# Shaping a nanobody interface with MsrB

The target was peptide methionine sulfoxide reductase MsrB from the Patescibacteria group, a member of an enzyme family that repairs oxidized methionine. The site combined several strands with neighboring loops and offered aromatic, aliphatic and polar side chains.

Target sequence: MKKDEELTPEQYQVCRMRGTEAPFSGKYLENKESGMYNCVVCGSPLFSSNTKFESGTGWPSFYDVAKTGTVKLKDDSSHGMNRTEVVCTVCDAHLGHVFDDGPTDKTGKRYCINSVALDFKPKKD

Starting nanobody sequence: QLQLVESGGGLVQAGGSMRLSCAASRNIIDYIMGWHRQAPGKQRELVANIYGGRTHYADSVKGRFTISRDNTKNTVYLQMNSLKVEDTAVYYCAASFPQNSPDYWGQGTQVTVSS

Computed backbone of the complex, before any changes:
Amino acid sequence: MKKDEELTPEQYQVCRMRGTEAPFSGKYLENKESGMYNCVVCGSPLFSSNTKFESGTGWPSFYDVAKTGTVKLKDDSSHGMNRTEVVCTVCDAHLGHVFDDGPTDKTGKRYCINSVALDFKPKKD
Amino acid sequence: QLQLVESGGGLVQAGGSMRLSCAASRNIIDYIMGWHRQAPGKQRELVANIYGGRTHYADSVKGRFTISRDNTKNTVYLQMNSLKVEDTAVYYCAASFPQNSPDYWGQGTQVTVSS
Repeated sequence: MKKDEELTPEQYQVCRMRGTEAPFSGKYLENKESGMYNCVVCGSPLFSSNTKFESGTGWPSFYDVAKTGTVKLKDDSSHGMNRTEVVCTVCDAHLGHVFDDGPTDKTGKRYCINSVALDFKPKKD
Repeated sequence: QLQLVESGGGLVQAGGSMRLSCAASRNIIDYIMGWHRQAPGKQRELVANIYGGRTHYADSVKGRFTISRDNTKNTVYLQMNSLKVEDTAVYYCAASFPQNSPDYWGQGTQVTVSS
């Protein structure tokens, strides 16, 4: 697990201060490689590439978590909105938000996740 | 409450051009502004989004459509060139707070492309 001092300023702002990376700016937005998206703070597996989809919303989007319980969901009334925050279960890092407008032929969920909070591990050959 | 009013739609021949406008009742600098469209019998689809200096386009319109904004006029534009019959739809302006579903929608403006 990374200590707060080991986080970049951007990682700290997102993961610990509940910031949101700018839309369309994240390094994993267009990533199509097979692998696992881990928590950048603690390394916990959060999202599989198998559940990643193109939403056009400006952030990496997943229709499911890597495994049950890897994230926690919290009510978020910040900015005058009612959203559901997604946090890492192990280290409470802020990851993003989840919505009910995802693929209806899958889970119906869209996990809208900041690239800054993720560390992608490609599938081994 | 943010109100969005589209204008500029109408009838145009294939190969032609058209510019849509979306007037906002308030400052739009903090919103992702976008255009969506819905053809008869189809689901609404994203056409383009803009935030700051960054844009995103649906594959079906890349190279033909350009989204832009004028924050001093609280207005968003969609320049549509090389129009095709399949671009026929009602076009909606939308505003979304970052990492949210679209919060506000306009009433829509009809674009009809004749062959």

All structures and outcomes came from computational prediction of the interface, and none was confirmed by experiment. Residues are numbered sequentially along each chain, without an antibody numbering scheme. Each round edited the incumbent, the best binder so far, and edits were carried forward only if they improved on it.

## CDR3 and the target's strands

Round 1 combined Q99M and S101R in CDR3, the nanobody's third binding loop. Binder Gln99 had rested against target Thr20, Trp59 and Cys112, hydrogen bonding to His97 and Asn114 and, through its backbone, to Arg83. Binder Ser101 had hydrogen bonded to target Asp101. The calculation disfavored the pair. No reliable pose emerged to show which edit was responsible.

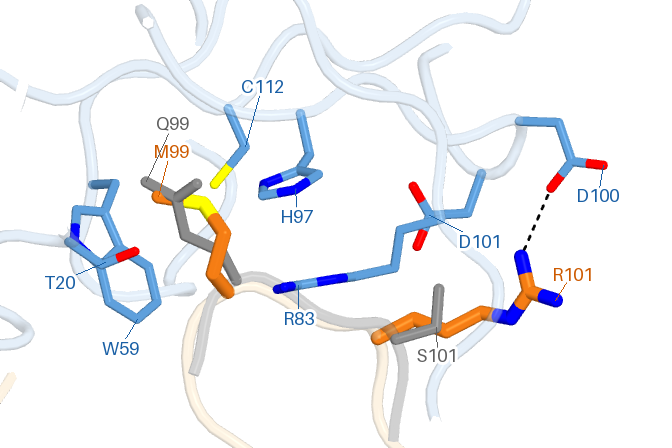
Q99M and S101R, with old side chains in gray, new ones in orange, and target residues including Trp59, His97 and Asp101 in blue. These views use one predicted model apiece and draw its polar contacts as dashes; the text follows the consensus of the predictions, so the two can differ.

Round 2 paired Q99M with N100S, shortening a binder asparagine that had lain against target Met81 and Arg83. This variant was also disfavored. Its placement was uncertain, but the shared edit pointed toward Q99M.

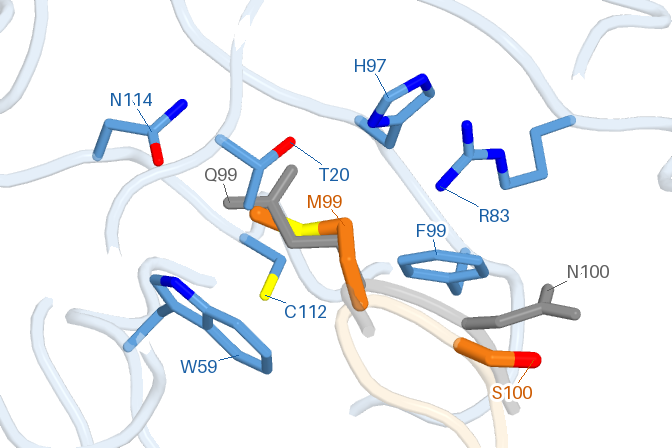
Q99M and N100S near target Trp59, Arg83 and His97.

Round 3 made Q99M alone, removing the amide that had bonded to target His97 and Asn114. The single edit was disfavored, again without a dependable pose. Methionine has roughly glutamine's reach but cannot donate side-chain hydrogen bonds, so the amide probably mattered.

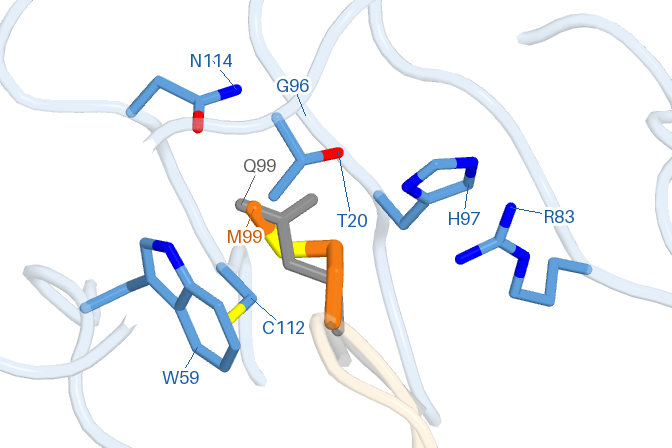
Q99M among target Trp59, His97, Cys112 and Asn114.

Round 4 made S101R alone, replacing the serine bonded to target Asp101. The calculation was essentially indifferent, and the starting design stayed. The arginine only grazed target Phe99, Asp100 and Asp101, apparently gaining little from the nearby negative charges.

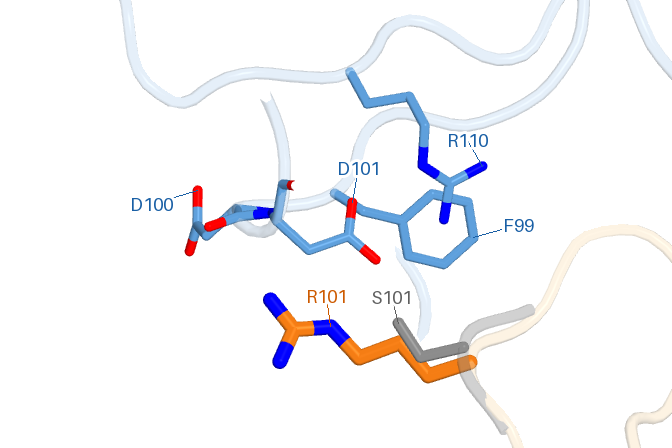
S101R beside target Phe99, Asp100 and Asp101.

Round 5 tried S101I, exchanging the same hydrogen-bonding serine for a branched hydrocarbon. It was strongly favored and became the incumbent. Binder Ile101 lay against target Phe99, suggesting that covering nonpolar surface was worth more than a hydrogen bond for which water could compete.

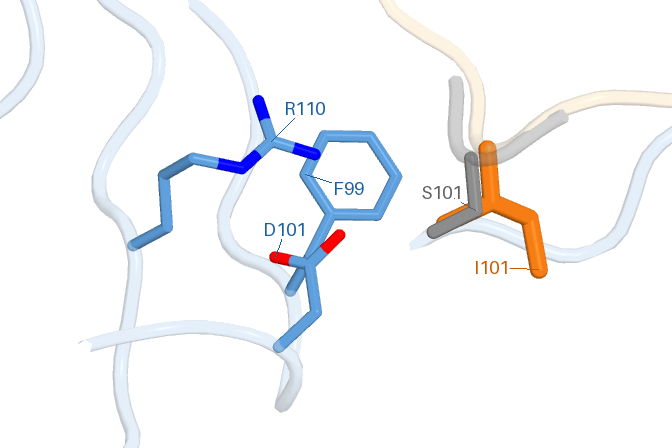
S101I beside target Phe99, Asp101 and Arg110.

Round 6 introduced Q99T and N100E, where the binder's glutamine had reached target Trp59 and His97 and its asparagine had met Met81 and Arg83. The calculation strongly disfavored the result and gave no trustworthy pose. Threonine may have been too short, and any attraction between glutamate and target Arg83 was evidently insufficient.

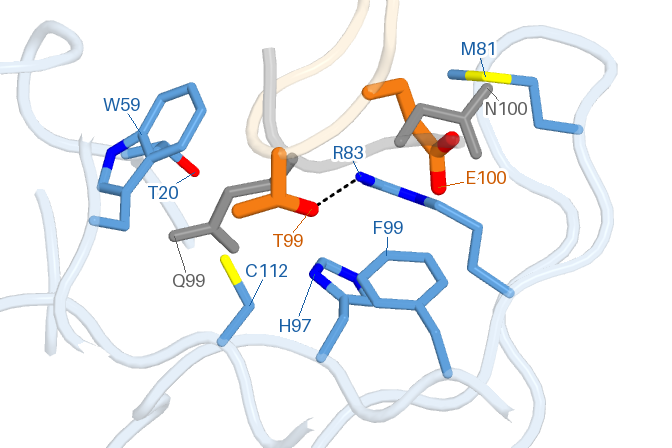
Q99T and N100E near target Trp59, Met81, Arg83 and His97.

## CDR2, CDR3 and the surrounding target loops

Round 7 joined Y51W in CDR2 to F97H in CDR3. Binder Tyr51 had touched target Pro23 and Phe24, while binder Phe97 had touched target Met81. The pair was favored, and both edits entered the incumbent.

The tryptophan spread over target Thr20, Ala22 and Pro23, and the histidine met target His79 and Met81. Other contacts shifted: binder Leu46 moved from target Gly56 to Phe24, and binder Asn49 and Arg54 lost their hydrogen bonds to the target backbone. The broad indole ring plausibly covered the loop better, although neither edit was tested alone.

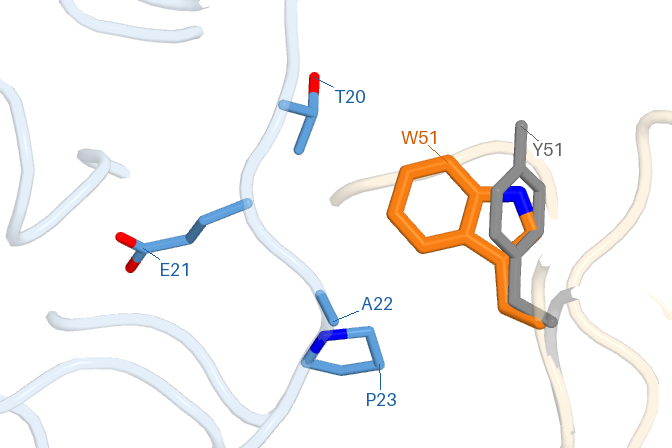
Y51W beside target Thr20, Ala22 and Pro23, with the old binder laid onto the new pose.

Round 8 made P98Y and I101Q. Binder Pro98 had touched target Thr20 and made a backbone hydrogen bond to Arg83, whereas binder Ile101 now only skimmed target Thr57, Asp101 and Arg110. The variant was strongly disfavored and could not be placed with confidence. Losing proline's rigidity, adding a bulky ring or making position 101 polar could each have contributed.

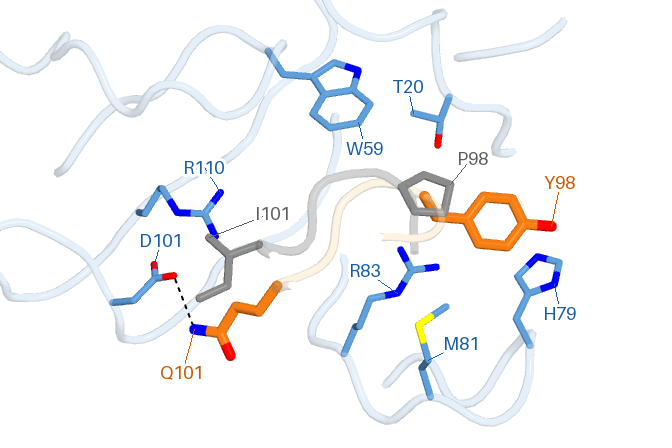
P98Y and I101Q near target Thr20, Arg83, Asp101 and Arg110.

Round 9 combined H56Y, at a CDR2 histidine resting on target Phe24, with I101T at the lightly engaged isoleucine. The calculation disfavored it. The tyrosine reached target Phe24 and Gly56 and the threonine met target Phe99, but binder Trp51 traded target Thr20 for Phe24. That rearrangement or threonine's smaller nonpolar surface may have outweighed the added contacts.

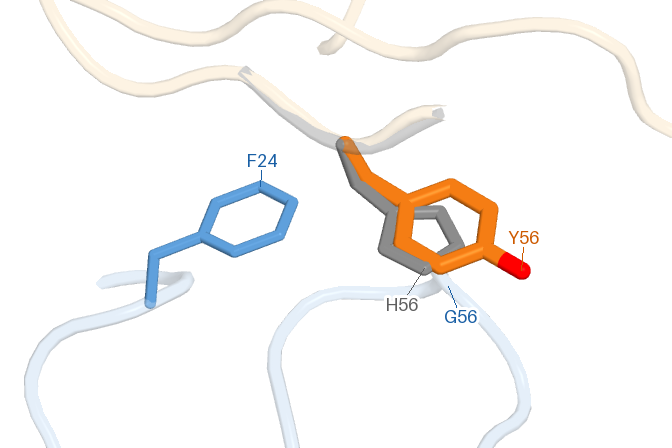
H56Y beside target Phe24 and Gly56, with the old binder superimposed on the new pose.

Round 10 made Q99M, N100G and I101T. In this incumbent, binder Gln99 sat among target Thr20, Trp59, Phe99 and Cys112, hydrogen bonding to the His97 side chain and the backbones of His97 and Cys112. Binder Asn100 bonded to target Arg83 and leaned on Phe99, while binder Ile101 remained peripheral.

The combination was strongly disfavored. Methionine fitted extensively, also reaching target Gly96, Ile113 and Asn114, but lacked the amide's bonds. Glycine lost the link to target Arg83, and threonine made only glancing contact. Extra packing apparently could not replace the polar interactions.

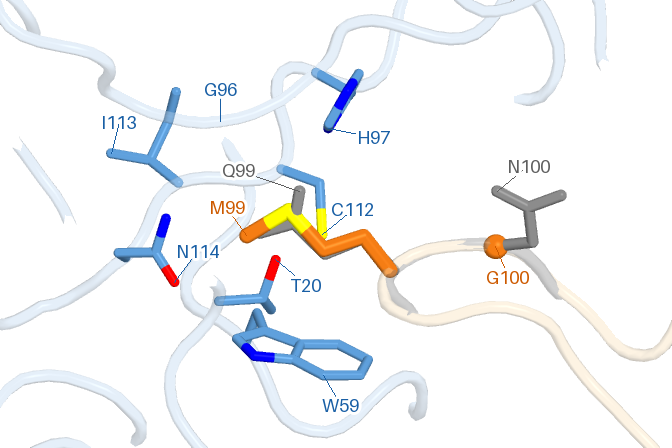
Q99M and N100G with target Trp59, Gly96, His97, Cys112 and Ile113.

Round 11 brought together N49I, R54S and the reversion H97F. Binder Asn49 had only brushed target Pro23 and Phe24, binder Arg54 had touched target Ala22, and binder His97 had met target His79 and Met81. The calculation favored this set, which became the incumbent.

The isoleucine settled onto target Pro23 and Phe24, the serine scarcely reached Ala22, and the phenylalanine kept the histidine's partners. Binder Ile101 also gained contact with target Asp101. Matching a hydrocarbon to the proline and phenylalanine rings was a plausible benefit, though the edits' contributions could not be separated.

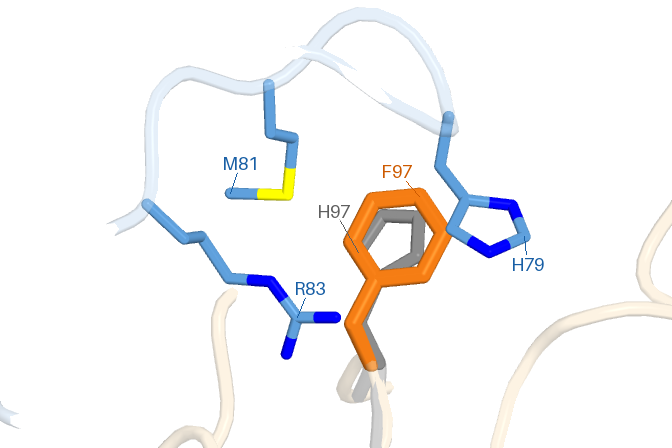
H97F beside target His79, Met81 and Arg83.

## CDR1 and the rim of the site

Round 12 made I32L, S54V and D103N. Binder Ile32 in CDR1 had bridged target Pro23 and Trp59, while binder Ser54 and Asp103 had grazed target Ala22 and Met81, respectively. The calculation showed no clear preference, so the incumbent stayed. Leucine kept the bridge and the other two residues drew closer to their partners, but binder Gln99 lost its bond to the target His97 backbone. Small gains and losses may have canceled.

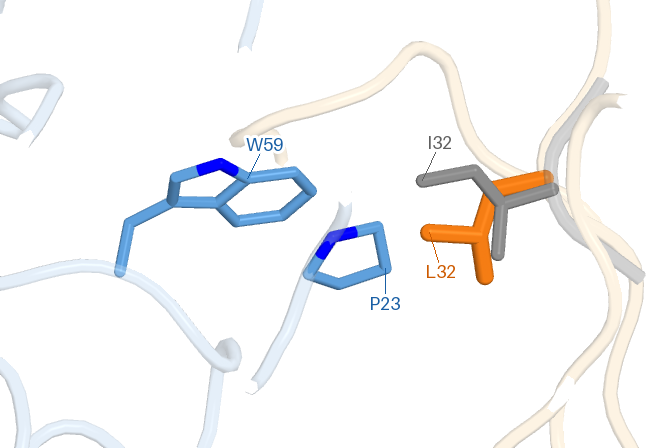
I32L beside target Pro23 and Trp59.

Round 13 combined I32L at that bridge with P98A and N100T. The binder's proline and asparagine had both bonded to target Arg83 and had touched Thr20 and Phe99, respectively. This set was strongly disfavored. Leucine again held the bridge, and alanine kept the backbone bond while shifting to target Trp59. Threonine retained target Phe99 but lost Arg83. A looser loop and that missing hydrogen bond were likely costs.

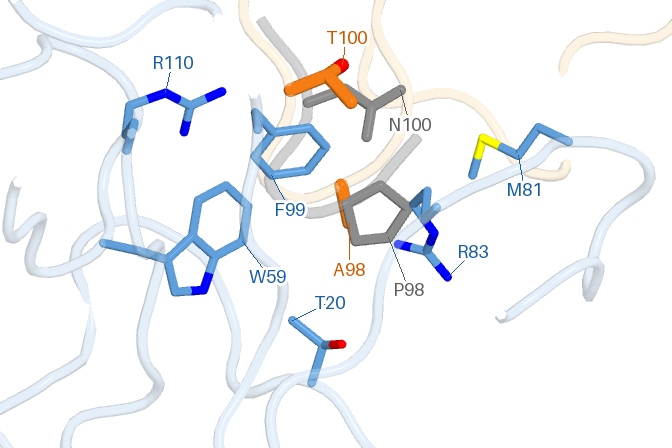
N100T and P98A near target Thr20, Trp59, Arg83 and Phe99.

Round 14 tested S54D alone, at the serine just within reach of target Ala22. It was neither favored nor disfavored and was not retained. Aspartate made fuller contact with the alanine, suggesting that this rim position tolerated a charge and gained little from closer packing.

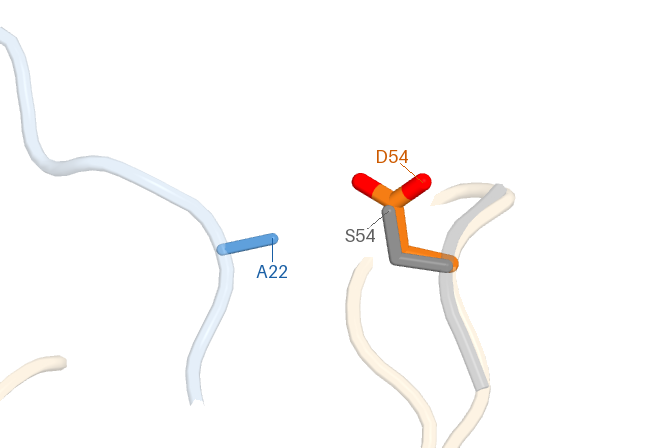
S54D beside target Ala22.

## The CDR3 tip and its neighbors

Round 15 made Q99G, N100H and I101L. The old residues had engaged, in order, the target pocket around His97 and Cys112, target Arg83 and Phe99, and target Asp101. The calculation strongly disfavored the change. Glycine kept only a backbone bond to target Arg110, histidine touched Phe99 without bonding to Arg83, and leucine turned toward target Gly56 and Thr57. Emptying the pocket probably contributed to the loss.

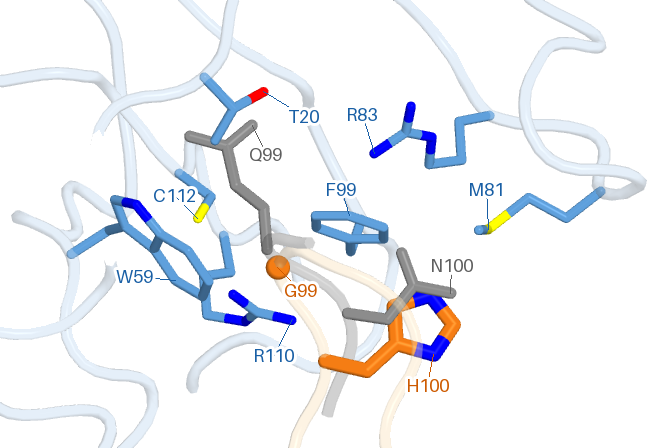
Q99G and N100H near target Trp59, Arg83, Phe99 and Arg110.

Round 16 paired W51N with N100M, replacing the ring across target Thr20, Ala22 and Pro23 and the amide bonded to target Arg83. It too was strongly disfavored. Binder Asn51 reached only target Pro23, while binder Met100 lay against target Met81, Arg83 and Phe99 with no hydrogen bond. Reduced loop coverage, the lost bond or both could explain the result.

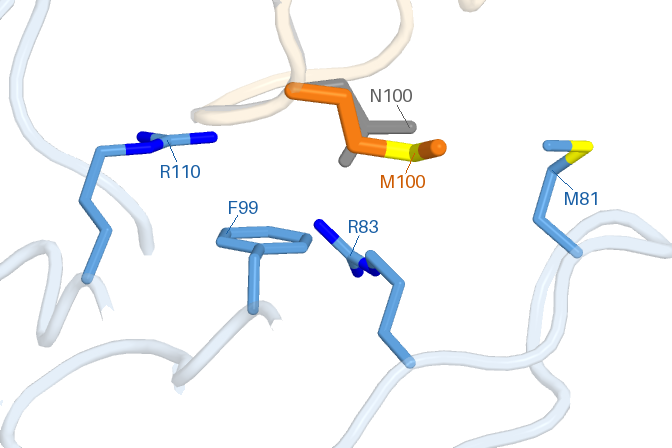
N100M among target Met81, Arg83 and Phe99.

Round 17 applied Q99M and N100S to the current incumbent, removing the amides bonded to target His97, Cys112 and Arg83. As in round 2, the pair was disfavored. This time the pose was interpretable: methionine filled the pocket without side-chain hydrogen bonds, and serine hardly reached target Arg83, Phe99 or Arg110. Both polarity and length seemed to matter.

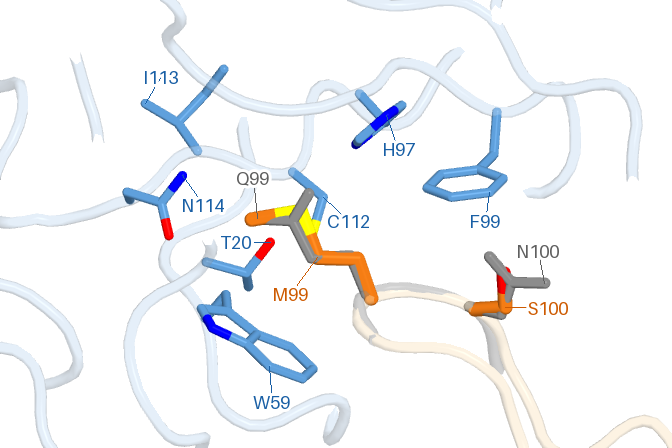
Q99M and N100S with target Trp59, His97, Phe99 and Cys112.

Round 18 combined F97H and N100L, where the binder's phenylalanine had covered target His79 and Met81 and its asparagine had engaged Arg83 and Phe99. The calculation strongly disfavored them. Histidine retained only target Met81, and leucine touched Met81 and Phe99 but made no bond to Arg83. Because F97H had been part of a favored pair, suspicion fell more on leucine, which resembles asparagine in shape but lacks its polarity.

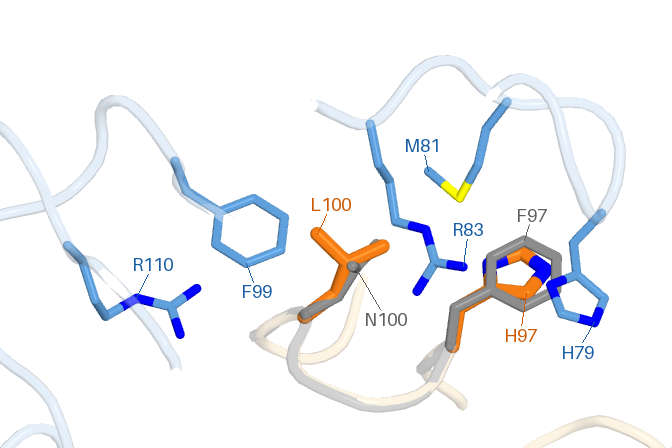
N100L and F97H near target His79, Met81, Arg83 and Phe99.

Round 19 made S54Y at the serine bordering target Ala22 and Q99N at the glutamine in the pocket. The variant was disfavored. Tyrosine lay on target Ala22 and Pro23 and bonded to the Pro23 backbone. Asparagine still bonded to the target His97 side chain, but missed Thr20, Trp59 and the backbone groups of His97 and Cys112. The amide apparently needed glutamine's extra methylene to reach them.

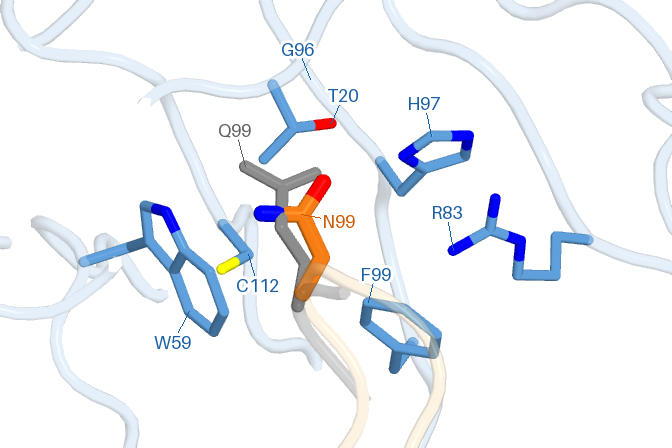
Q99N among target Thr20, Trp59, His97 and Cys112.

## The whole interface

The best design was the incumbent from round 11, which the calculation strongly favored over the start and modelled with a confident interface. Its net edits were N49I, Y51W, R54S and S101I, with binder position 97 restored to phenylalanine.

Final nanobody sequence: QLQLVESGGGLVQAGGSMRLSCAASRNIIDYIMGWHRQAPGKQRELVAIIWGGSTHYADSVKGRFTISRDNTKNTVYLQMNSLKVEDTAVYYCAASFPQNIPDYWGQGTQVTVSS

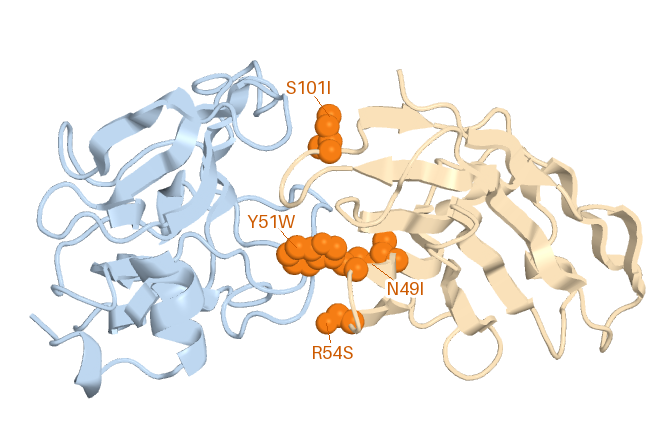
The final complex, with the target in pale blue, the binder in pale orange and side chains that differ from the start as orange spheres.

The predictions favored a polar CDR3 center surrounded by nonpolar contacts. Binder Gln99 supplied an amide long enough to bond with target His97 and Cys112, binder Asn100 bonded to target Arg83, and binder Pro98 probably held the loop in shape. Every variant that altered any of these was disfavored, although only position 99 was tested alone. Isoleucine at binder position 101 gave the clearest single gain, which its shifting contacts did not fully explain.

Around that center, the favored binder placed Ile49 and Trp51 on the target loop from Thr20 to Phe24, supported by its own Leu46 and His56. Binder Ile32 bridged target Pro23 and Trp59, and binder Phe97 covered target His79 and Met81, while position 54 appeared permissive. The predictions thus favored branched or aromatic side chains over these target loops, and argued against shortening the central amides or trading their hydrogen bonds for hydrophobic bulk.